Target, a NUDIX domain-containing protein from the Terrabacteria group: MRLLAEIHRHAGVNPRGRAVTREAVRSVIWRGSELLLLYSRRDGTYKFPGGGVDAGESHVQALARELREECGAELIEVLGPLGRVVEYALPKETDFDVFCMTSYYYFCSIESELGAQDLKGYELDLGLEPRWLKAEEAIAVNEQALASGTAPSWTRRETTVLKLLRDRLQKTGS

Starting minibinder: SDDDDDLSDDDIIFAIYMKLNRVFEAKKHGGGAEEGIKKLREMVKNNPKLQKKFDKLLSAFERQAQ

Predicted structure:
Amino acid sequence: MRLLAEIHRHAGVNPRGRAVTREAVRSVIWRGSELLLLYSRRDGTYKFPGGGVDAGESHVQALARELREECGAELIEVLGPLGRVVEYALPKETDFDVFCMTSYYYFCSIESELGAQDLKGYELDLGLEPRWLKAEEAIAVNEQALASGTAPSWTRRETTVLKLLRDRLQKTGS
Amino acid sequence: SDDDDDLSDDDIIFAIYMKLNRVFEAKKHGGGAEEGIKKLREMVKNNPKLQKKFDKLLSAFERQAQ
């Protein structure tokens, strides 16, 4: 899968050191010219539906679970990869030098009707809400949150991917 | 596979995907899809790799439209 970006969250992190690694999957779903995104009412930011891959899950299983939980959406098919983003951060564990998260982005199709969300814990507190909107609109919202210092740490990653999609739309006349 | 992995192929696949999105969205509002699909098939007719990807994408959109 193509590397889209490398993001260094913290200074002084040794990316070649002993790593704690996490994998996440994220869905890119178009309806016409609009994306399915999650709006955080608390933070005023957009993210792609998705999350961490649980032990024993395939990427398809994790995408299906996250779409159902966060959007009330039923995954029909993974259509193909967009690419991956790698993030390096300070680890919580004292025996490790770096935390490395890889987010795998996939084009997906879903059944047309959204059902009820099944939000838990932080997702309820964030007030996550599925919305259809253009990439350019979501970028503007996220950049405002980043500039004001209110954005969650993952917002830079999500905004990078939104910009890549916007740029490809412009390049292809789509 | 060739040694030159052209970003143009990825752009073409993305453009096909986005055009299918528009065709099937218009179909929900009474638009015909046949002419748009025919034009996309003609565009990839000389590239078996893109034809295979087009057929996969088209099948997914047809299932979603049911």

All structures and binding outcomes below were predicted computationally, and none was measured in an experiment.

## Trial 1: positions 14 and 56

Phe14→Met + Lys56→Thr gave far weaker predicted binding than the parent (the best design so far, here the starting sequence). Phe14, on the binder's first helix, had rested against target Phe107, Arg168 and Leu169, whereas Lys56, on the third helix, had only grazed target Glu77, Val78 and Leu79. The variant could not be placed reliably on the target. Loss of the aromatic ring was a plausible cause, although the two replacements were not separated here. Neither was kept.

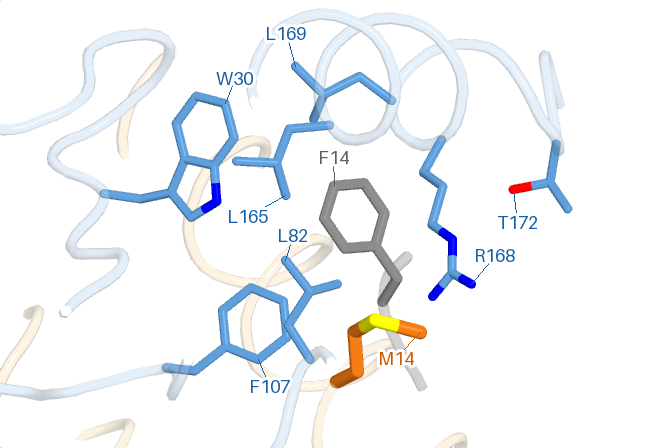
Phe14→Met, with the old side chain in gray, the new one in orange and target residues, including Phe107, Arg168 and Leu169, in blue. In every panel, a dashed line is a polar contact in that particular model; a bond that most other predictions lack is treated as absent in the text.

## Trial 2: positions 13 and 40

In brief, the prediction for Ile13→Phe + Leu40→Ala was far better. Ile13, on the first helix, had made no consistent contact, but phenylalanine reached target Phe107. Position 40, on the binder's second helix, had no stable target contact with either side chain. The new aromatic pairing probably extended the hydrophobic interface, though an indirect contribution from Ala40 could not be excluded. This variant became the parent.

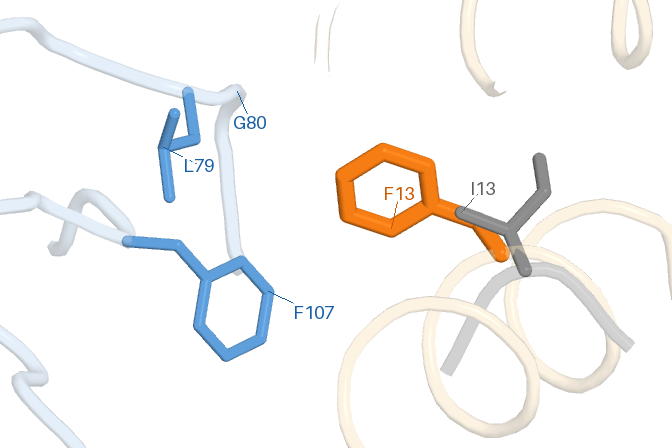
Ile13→Phe with target Leu79, Gly80 and Phe107.

## Trial 3: positions 22 and 64

The model suggested that Arg22→Asn + Gln64→Phe greatly hindered recognition of the target. Arg22, on the first helix, had hydrogen-bonded to the backbone of target Ser174, while the shorter asparagine merely brushed target Gly32 and Ser33. On the third helix, Phe64 lay against target Ile76, Ile110 and Glu111 but could not reproduce the glutamine's hydrogen bond to the Ile110 backbone. Binder Tyr17 also lost its bond to the backbone of target Trp30. Added nonpolar contacts apparently did not offset these losses, and the parent was retained.

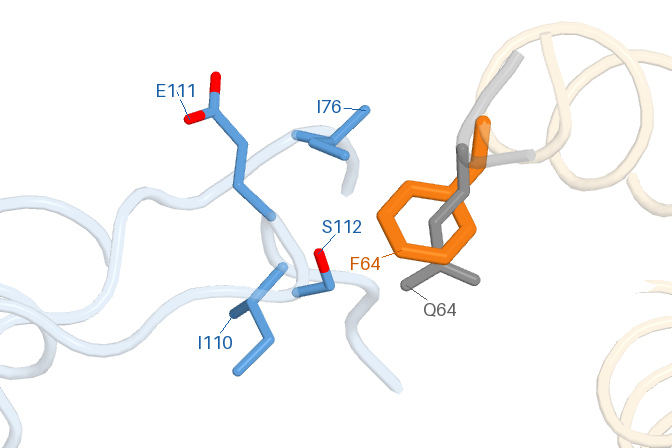
Gln64→Phe with target Ile76, Ile110, Glu111 and Ser112.

## Trial 4: positions 14 and 57

In the presence of Phe14→Pro + Leu57→Phe, modelled binding appeared sharply diminished. In the parent, Phe14 had contacted target Trp30, Phe107, Arg168 and Leu169, and Leu57, on the third helix, had met target Leu79. No dependable binding mode emerged for the variant. Proline removes the aromatic ring and lacks the backbone amide hydrogen that a helix relies on, making it a likely cause, but the effect of Phe57 remained unresolved. Both were discarded.

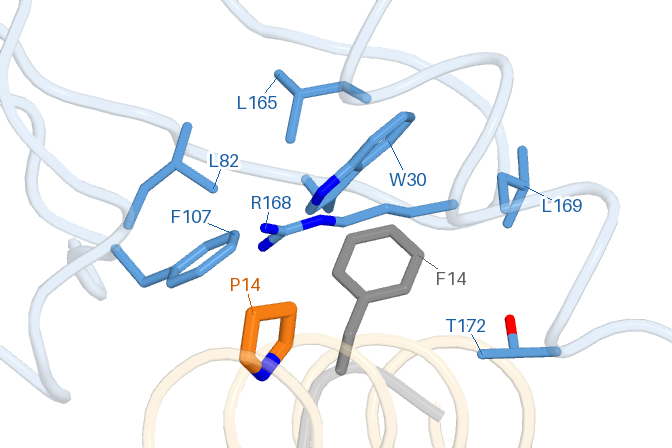
Phe14→Pro amid target residues including Trp30, Phe107, Arg168 and Leu169.

## Trial 5: positions 15 and 25

For Ala15→Thr + Glu25→Asp, the model expected binding to fall steeply. Both sites lay on the first helix. Thr15 still touched target Thr172, while the shorter Asp25 kept target Gly32 but no longer reached Arg31. Binder Asp10 lost its salt bridge to target Arg2, although binder Lys56 gained one to target Glu77. A β-branched threonine may have fitted the helix poorly, and aspartate also favors helices less than glutamate does. The parent was unchanged.

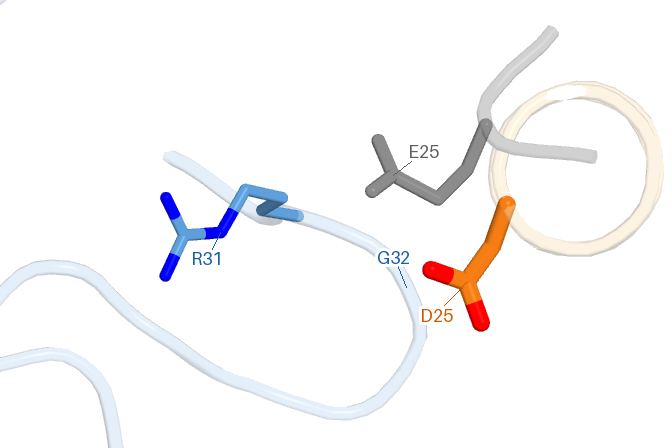
Glu25→Asp with target Arg31 and Gly32.

## Trial 6: positions 7 and 56

Leu7→Asp + Lys56→Tyr, compared with the parent, was predicted to reduce affinity greatly. Leu7, in the loop before the first helix, had leaned on target Lys171 and Thr172, whereas aspartate formed a salt bridge with target Arg2. Tyr56 kept a hydrogen bond to the backbone of target Val78 and added contacts with Glu77 and Leu79. However, target Trp30 lost its contact with binder Phe14 and its hydrogen bond with binder Tyr17. The local gains may have come at the expense of the first helix's fit, and neither replacement was kept.

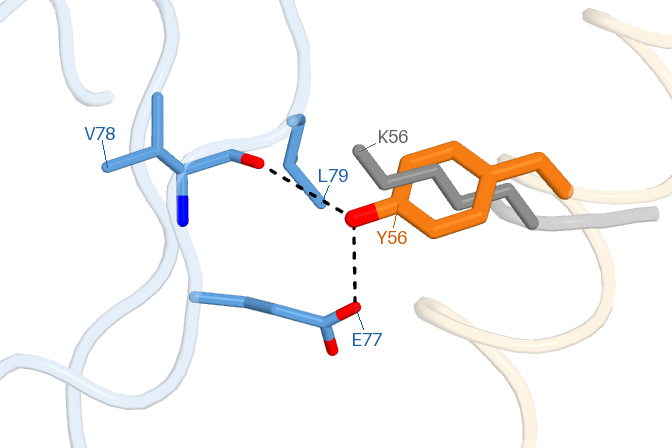
Lys56→Tyr with target Glu77, Val78 and Leu79.

## Trial 7: position 15

Against the parent, Ala15→Gly was computed to bind far more weakly. Alanine had sat against target Thr172, which glycine scarcely reached. This single replacement suggested that the methyl group mattered, either by filling a small space at the interface or by steadying the first helix, since glycine makes a backbone more flexible. Alanine was retained.

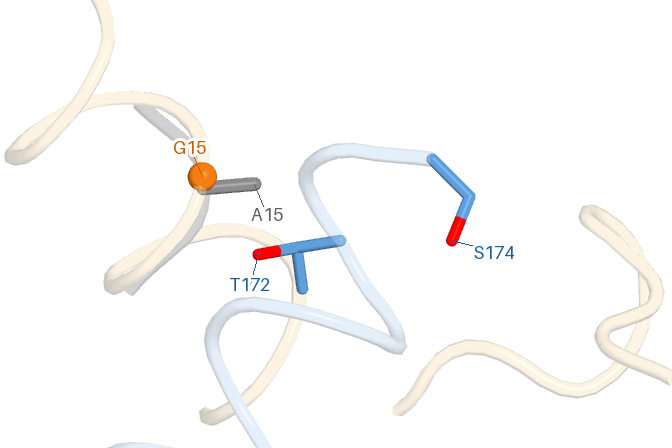
Ala15→Gly with target Thr172 and Ser174.

## Trial 8: positions 18 and 64

The computed verdict on Met18→Trp + Gln64→Phe was, in short, much worse. Met18, on the first helix, had fitted among target Trp30, Leu169 and Ser174, and Gln64 had engaged target Ile76 and Ile110. The variant's position on the target was too uncertain to assign contacts. A rigid indole may have been too bulky for the methionine's site, but Phe64 had also featured in the loss in trial 3, so tryptophan could not be blamed alone. The parent stood.

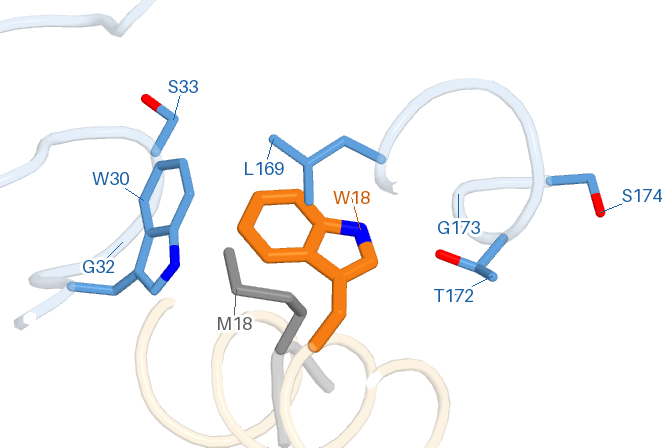
Met18→Trp amid target residues including Trp30, Leu169 and Ser174.

## Trial 9: position 64

The model indicated that Gln64→Asn hindered recognition of the target. Asparagine still touched target Ile76 but lost the hydrogen bond to the Ile110 backbone. As in trial 3, binder Tyr17 lost its bond to target Trp30, while binder Phe14 gained contact with target Leu165. With one methylene fewer, the amide was probably poorly positioned for its backbone partner. Glutamine was kept.

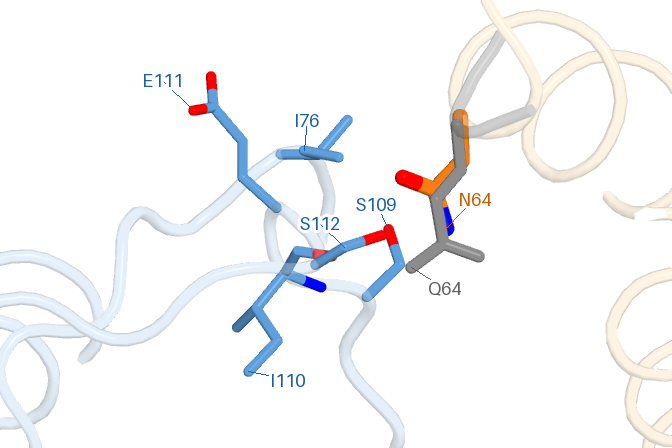
Gln64→Asn with target Ile76 and Ser109 through Ser112.

## Trial 10: position 57

With Leu57→His present, predicted binding appeared severely diminished. Leucine had made a nonpolar contact with target Leu79, and the histidine variant yielded no trustworthy arrangement of the complex. The polar imidazole was presumably costly to bury against an aliphatic side chain that offered it no hydrogen bond. The replacement was dropped.

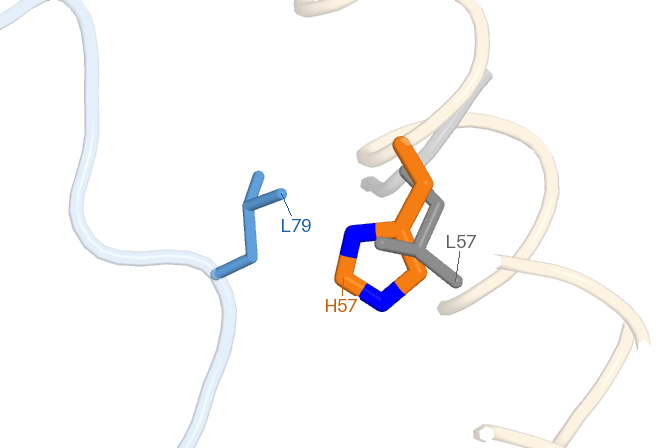
Leu57→His with target Leu79.

## Trial 11: position 57

For Leu57→Met, binding was expected to rise. Methionine kept the contact with target Leu79, which binder Phe13 now also reached, and binder Asp11 gained contact with target Thr172. The flexible, unbranched side chain may have let the binder settle more closely while keeping the site nonpolar. The improvement came despite binder Lys28 approaching the similarly charged target Arg31. This variant became the parent.

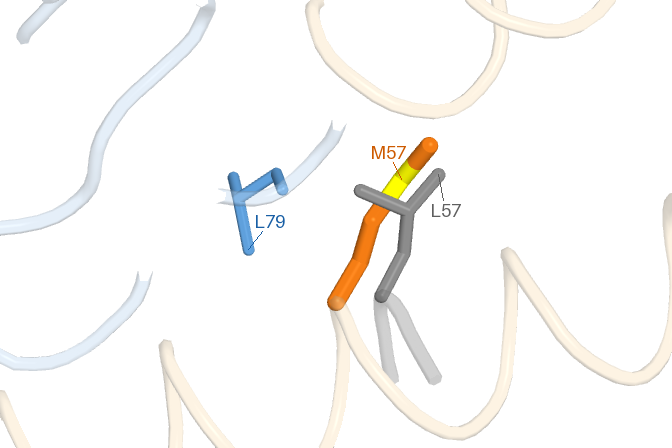
Leu57→Met with target Leu79.

## Trial 12: position 14

Relative to the new parent, Phe14→Met was predicted to lower affinity substantially. Methionine retained target Phe107, Arg168 and Leu169 and added Leu165, but no longer touched Trp30. The salt bridge from binder Asp10 to target Arg2 also disappeared. Unlike trial 1, this comparison isolated the replacement, and it implied that the site favored a broad aromatic ring over a flexible hydrophobic chain. Phenylalanine stayed.

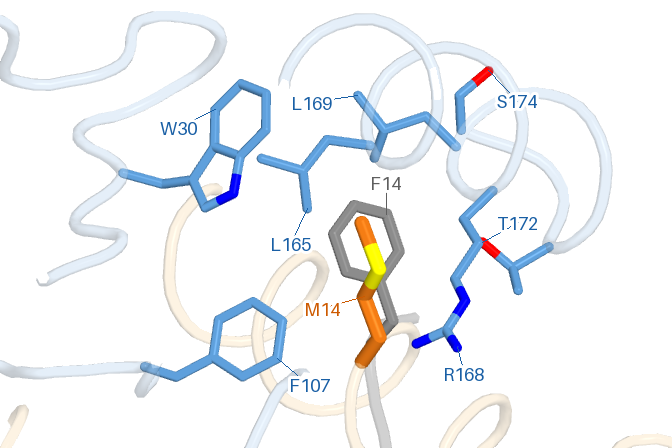
Phe14→Met amid target residues including Trp30, Phe107, Leu165 and Leu169.

## Trial 13: position 21

Asn21→Arg, set against the parent, gave much weaker computed binding. Asn21, on the first helix, had lain against target Trp30, and no reliable complex was obtained with arginine. The long cationic side chain might have crowded this site or been repelled by nearby target Arg31, but there were no contacts to confirm either idea. It was not carried forward.

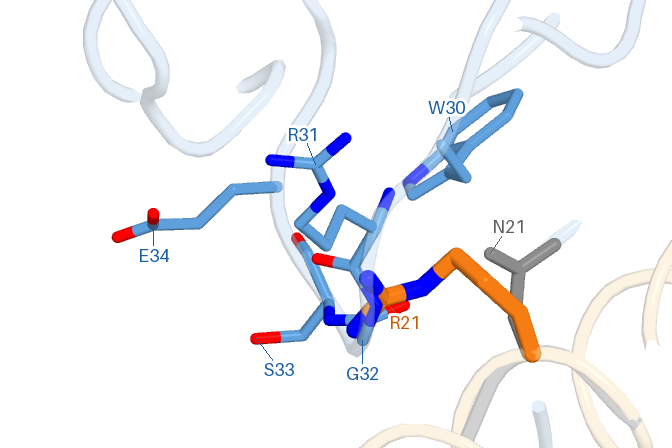
Asn21→Arg, superimposed on the parent's pose, with target Trp30 through Glu34.

## Trial 14: positions 15 and 64

In a word, the prediction for Ala15→Leu + Gln64→Ser was worse. Leu15 maintained contact with target Thr172, although binder Leu7 lost its own contact there. Ser64 preserved the hydrogen bond to the backbone of target Ile110 but gave up packing against Ile76 and Ser112. Crowding by the larger leucine, the reduced surface of serine, or both could have been responsible. Neither was adopted.

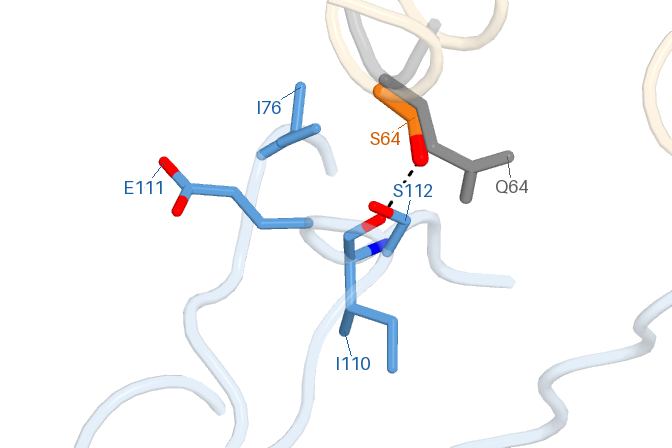
Gln64→Ser with target Ile76, Ile110, Glu111 and Ser112.

## Trial 15: position 50

The model suggested that Leu50→Met left recognition of the target essentially unaffected. Neither side chain at this third-helix position made a persistent target contact, and exchanging one nonpolar residue for another of similar size probably preserved the fold. The parent kept its leucine.

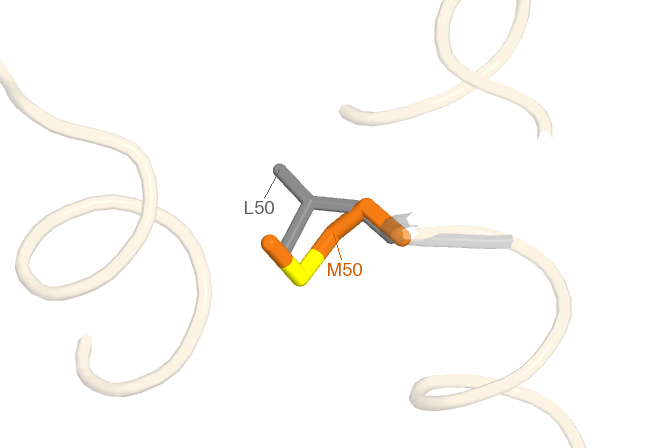
Leu50→Met, with no target residue near enough to be shown.

## Trial 16: positions 22 and 49

In the presence of Arg22→Phe + Lys49→Thr, modelled binding appeared about the same. Phe22 lost the hydrogen bond to target Ser174 but kept contact with Gly32 and added Ser33. Position 49, on the third helix, made no lasting target contact before or after. Binder Leu7 lost its packing on target Lys171 and Thr172, while binder Phe14 and Asn21 gained contacts with target Thr172 and Arg31, respectively. These changes may have balanced out, suggesting that the Ser174 bond was replaceable. The parent was retained.

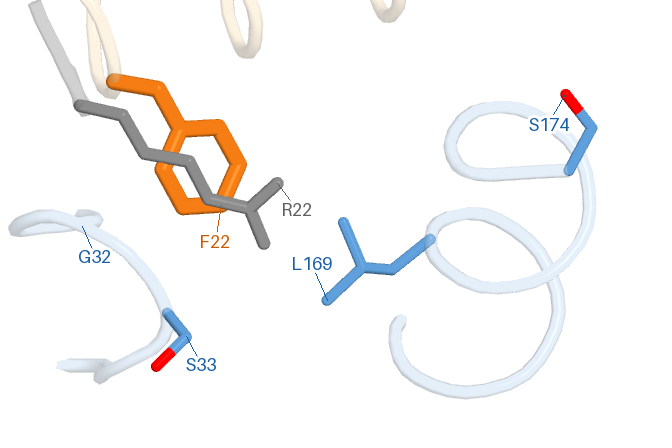
Arg22→Phe with target Gly32, Ser33, Leu169 and Ser174.

## Final design and target preferences

The best design arose in trial 11 and carried Ile13→Phe + Leu40→Ala + Leu57→Met. It was predicted to bind far better than the starting sequence, with a confidently modelled interface.

Final minibinder: SDDDDDLSDDDIFFAIYMKLNRVFEAKKHGGGAEEGIKKAREMVKNNPKLQKKFDKMLSAFERQAQ

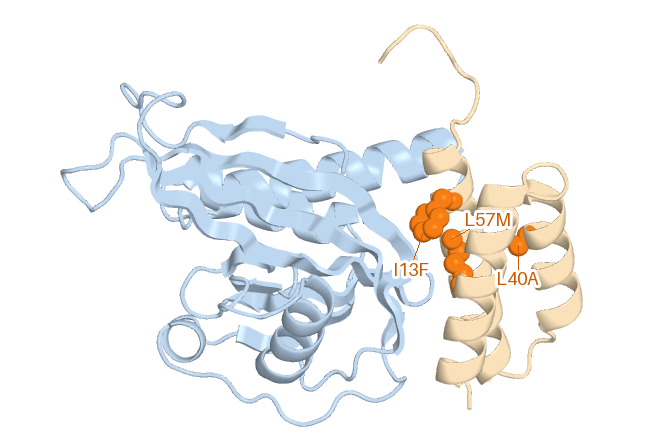
The final complex, with the target in pale blue, the binder in pale orange and the side chains that differ from the start as orange spheres.

The predictions favored a binder that covered the target's hydrophobic surface at Trp30, Leu79, Phe107 and Leu169. The first helix supplied most of this coverage through Phe13, Phe14, Tyr17 and Met18, joined by Met57 from the third. Single replacements supported an aromatic ring at binder position 14, alanine over glycine at 15, asparagine over arginine at 21 and a flexible nonpolar chain at 57. At 64 they favored glutamine, which both packed against target Ile76 and bonded to the Ile110 backbone. Phe13 was favored only in combination with Ala40, as it was never introduced alone. Binder Asp10 and Asp11, which were never varied, supplied acidic partners for target Arg2 and for target Arg168 and Lys171, respectively.

The predictions argued against methionine at binder position 14, glycine at 15, arginine at 21, histidine at 57 and a shortened amide at 64. Paired replacements, with less certainty, also disfavored aspartate at 7, proline at 14, larger residues at 15, tryptophan at 18 and phenylalanine at 64. Phe22 with Thr49, and separately Met50, were tolerated without benefit. Overall, the predictions favored an intact first helix and close aromatic and nonpolar packing, flanked by salt bridges and hydrogen bonds to the target's backbone.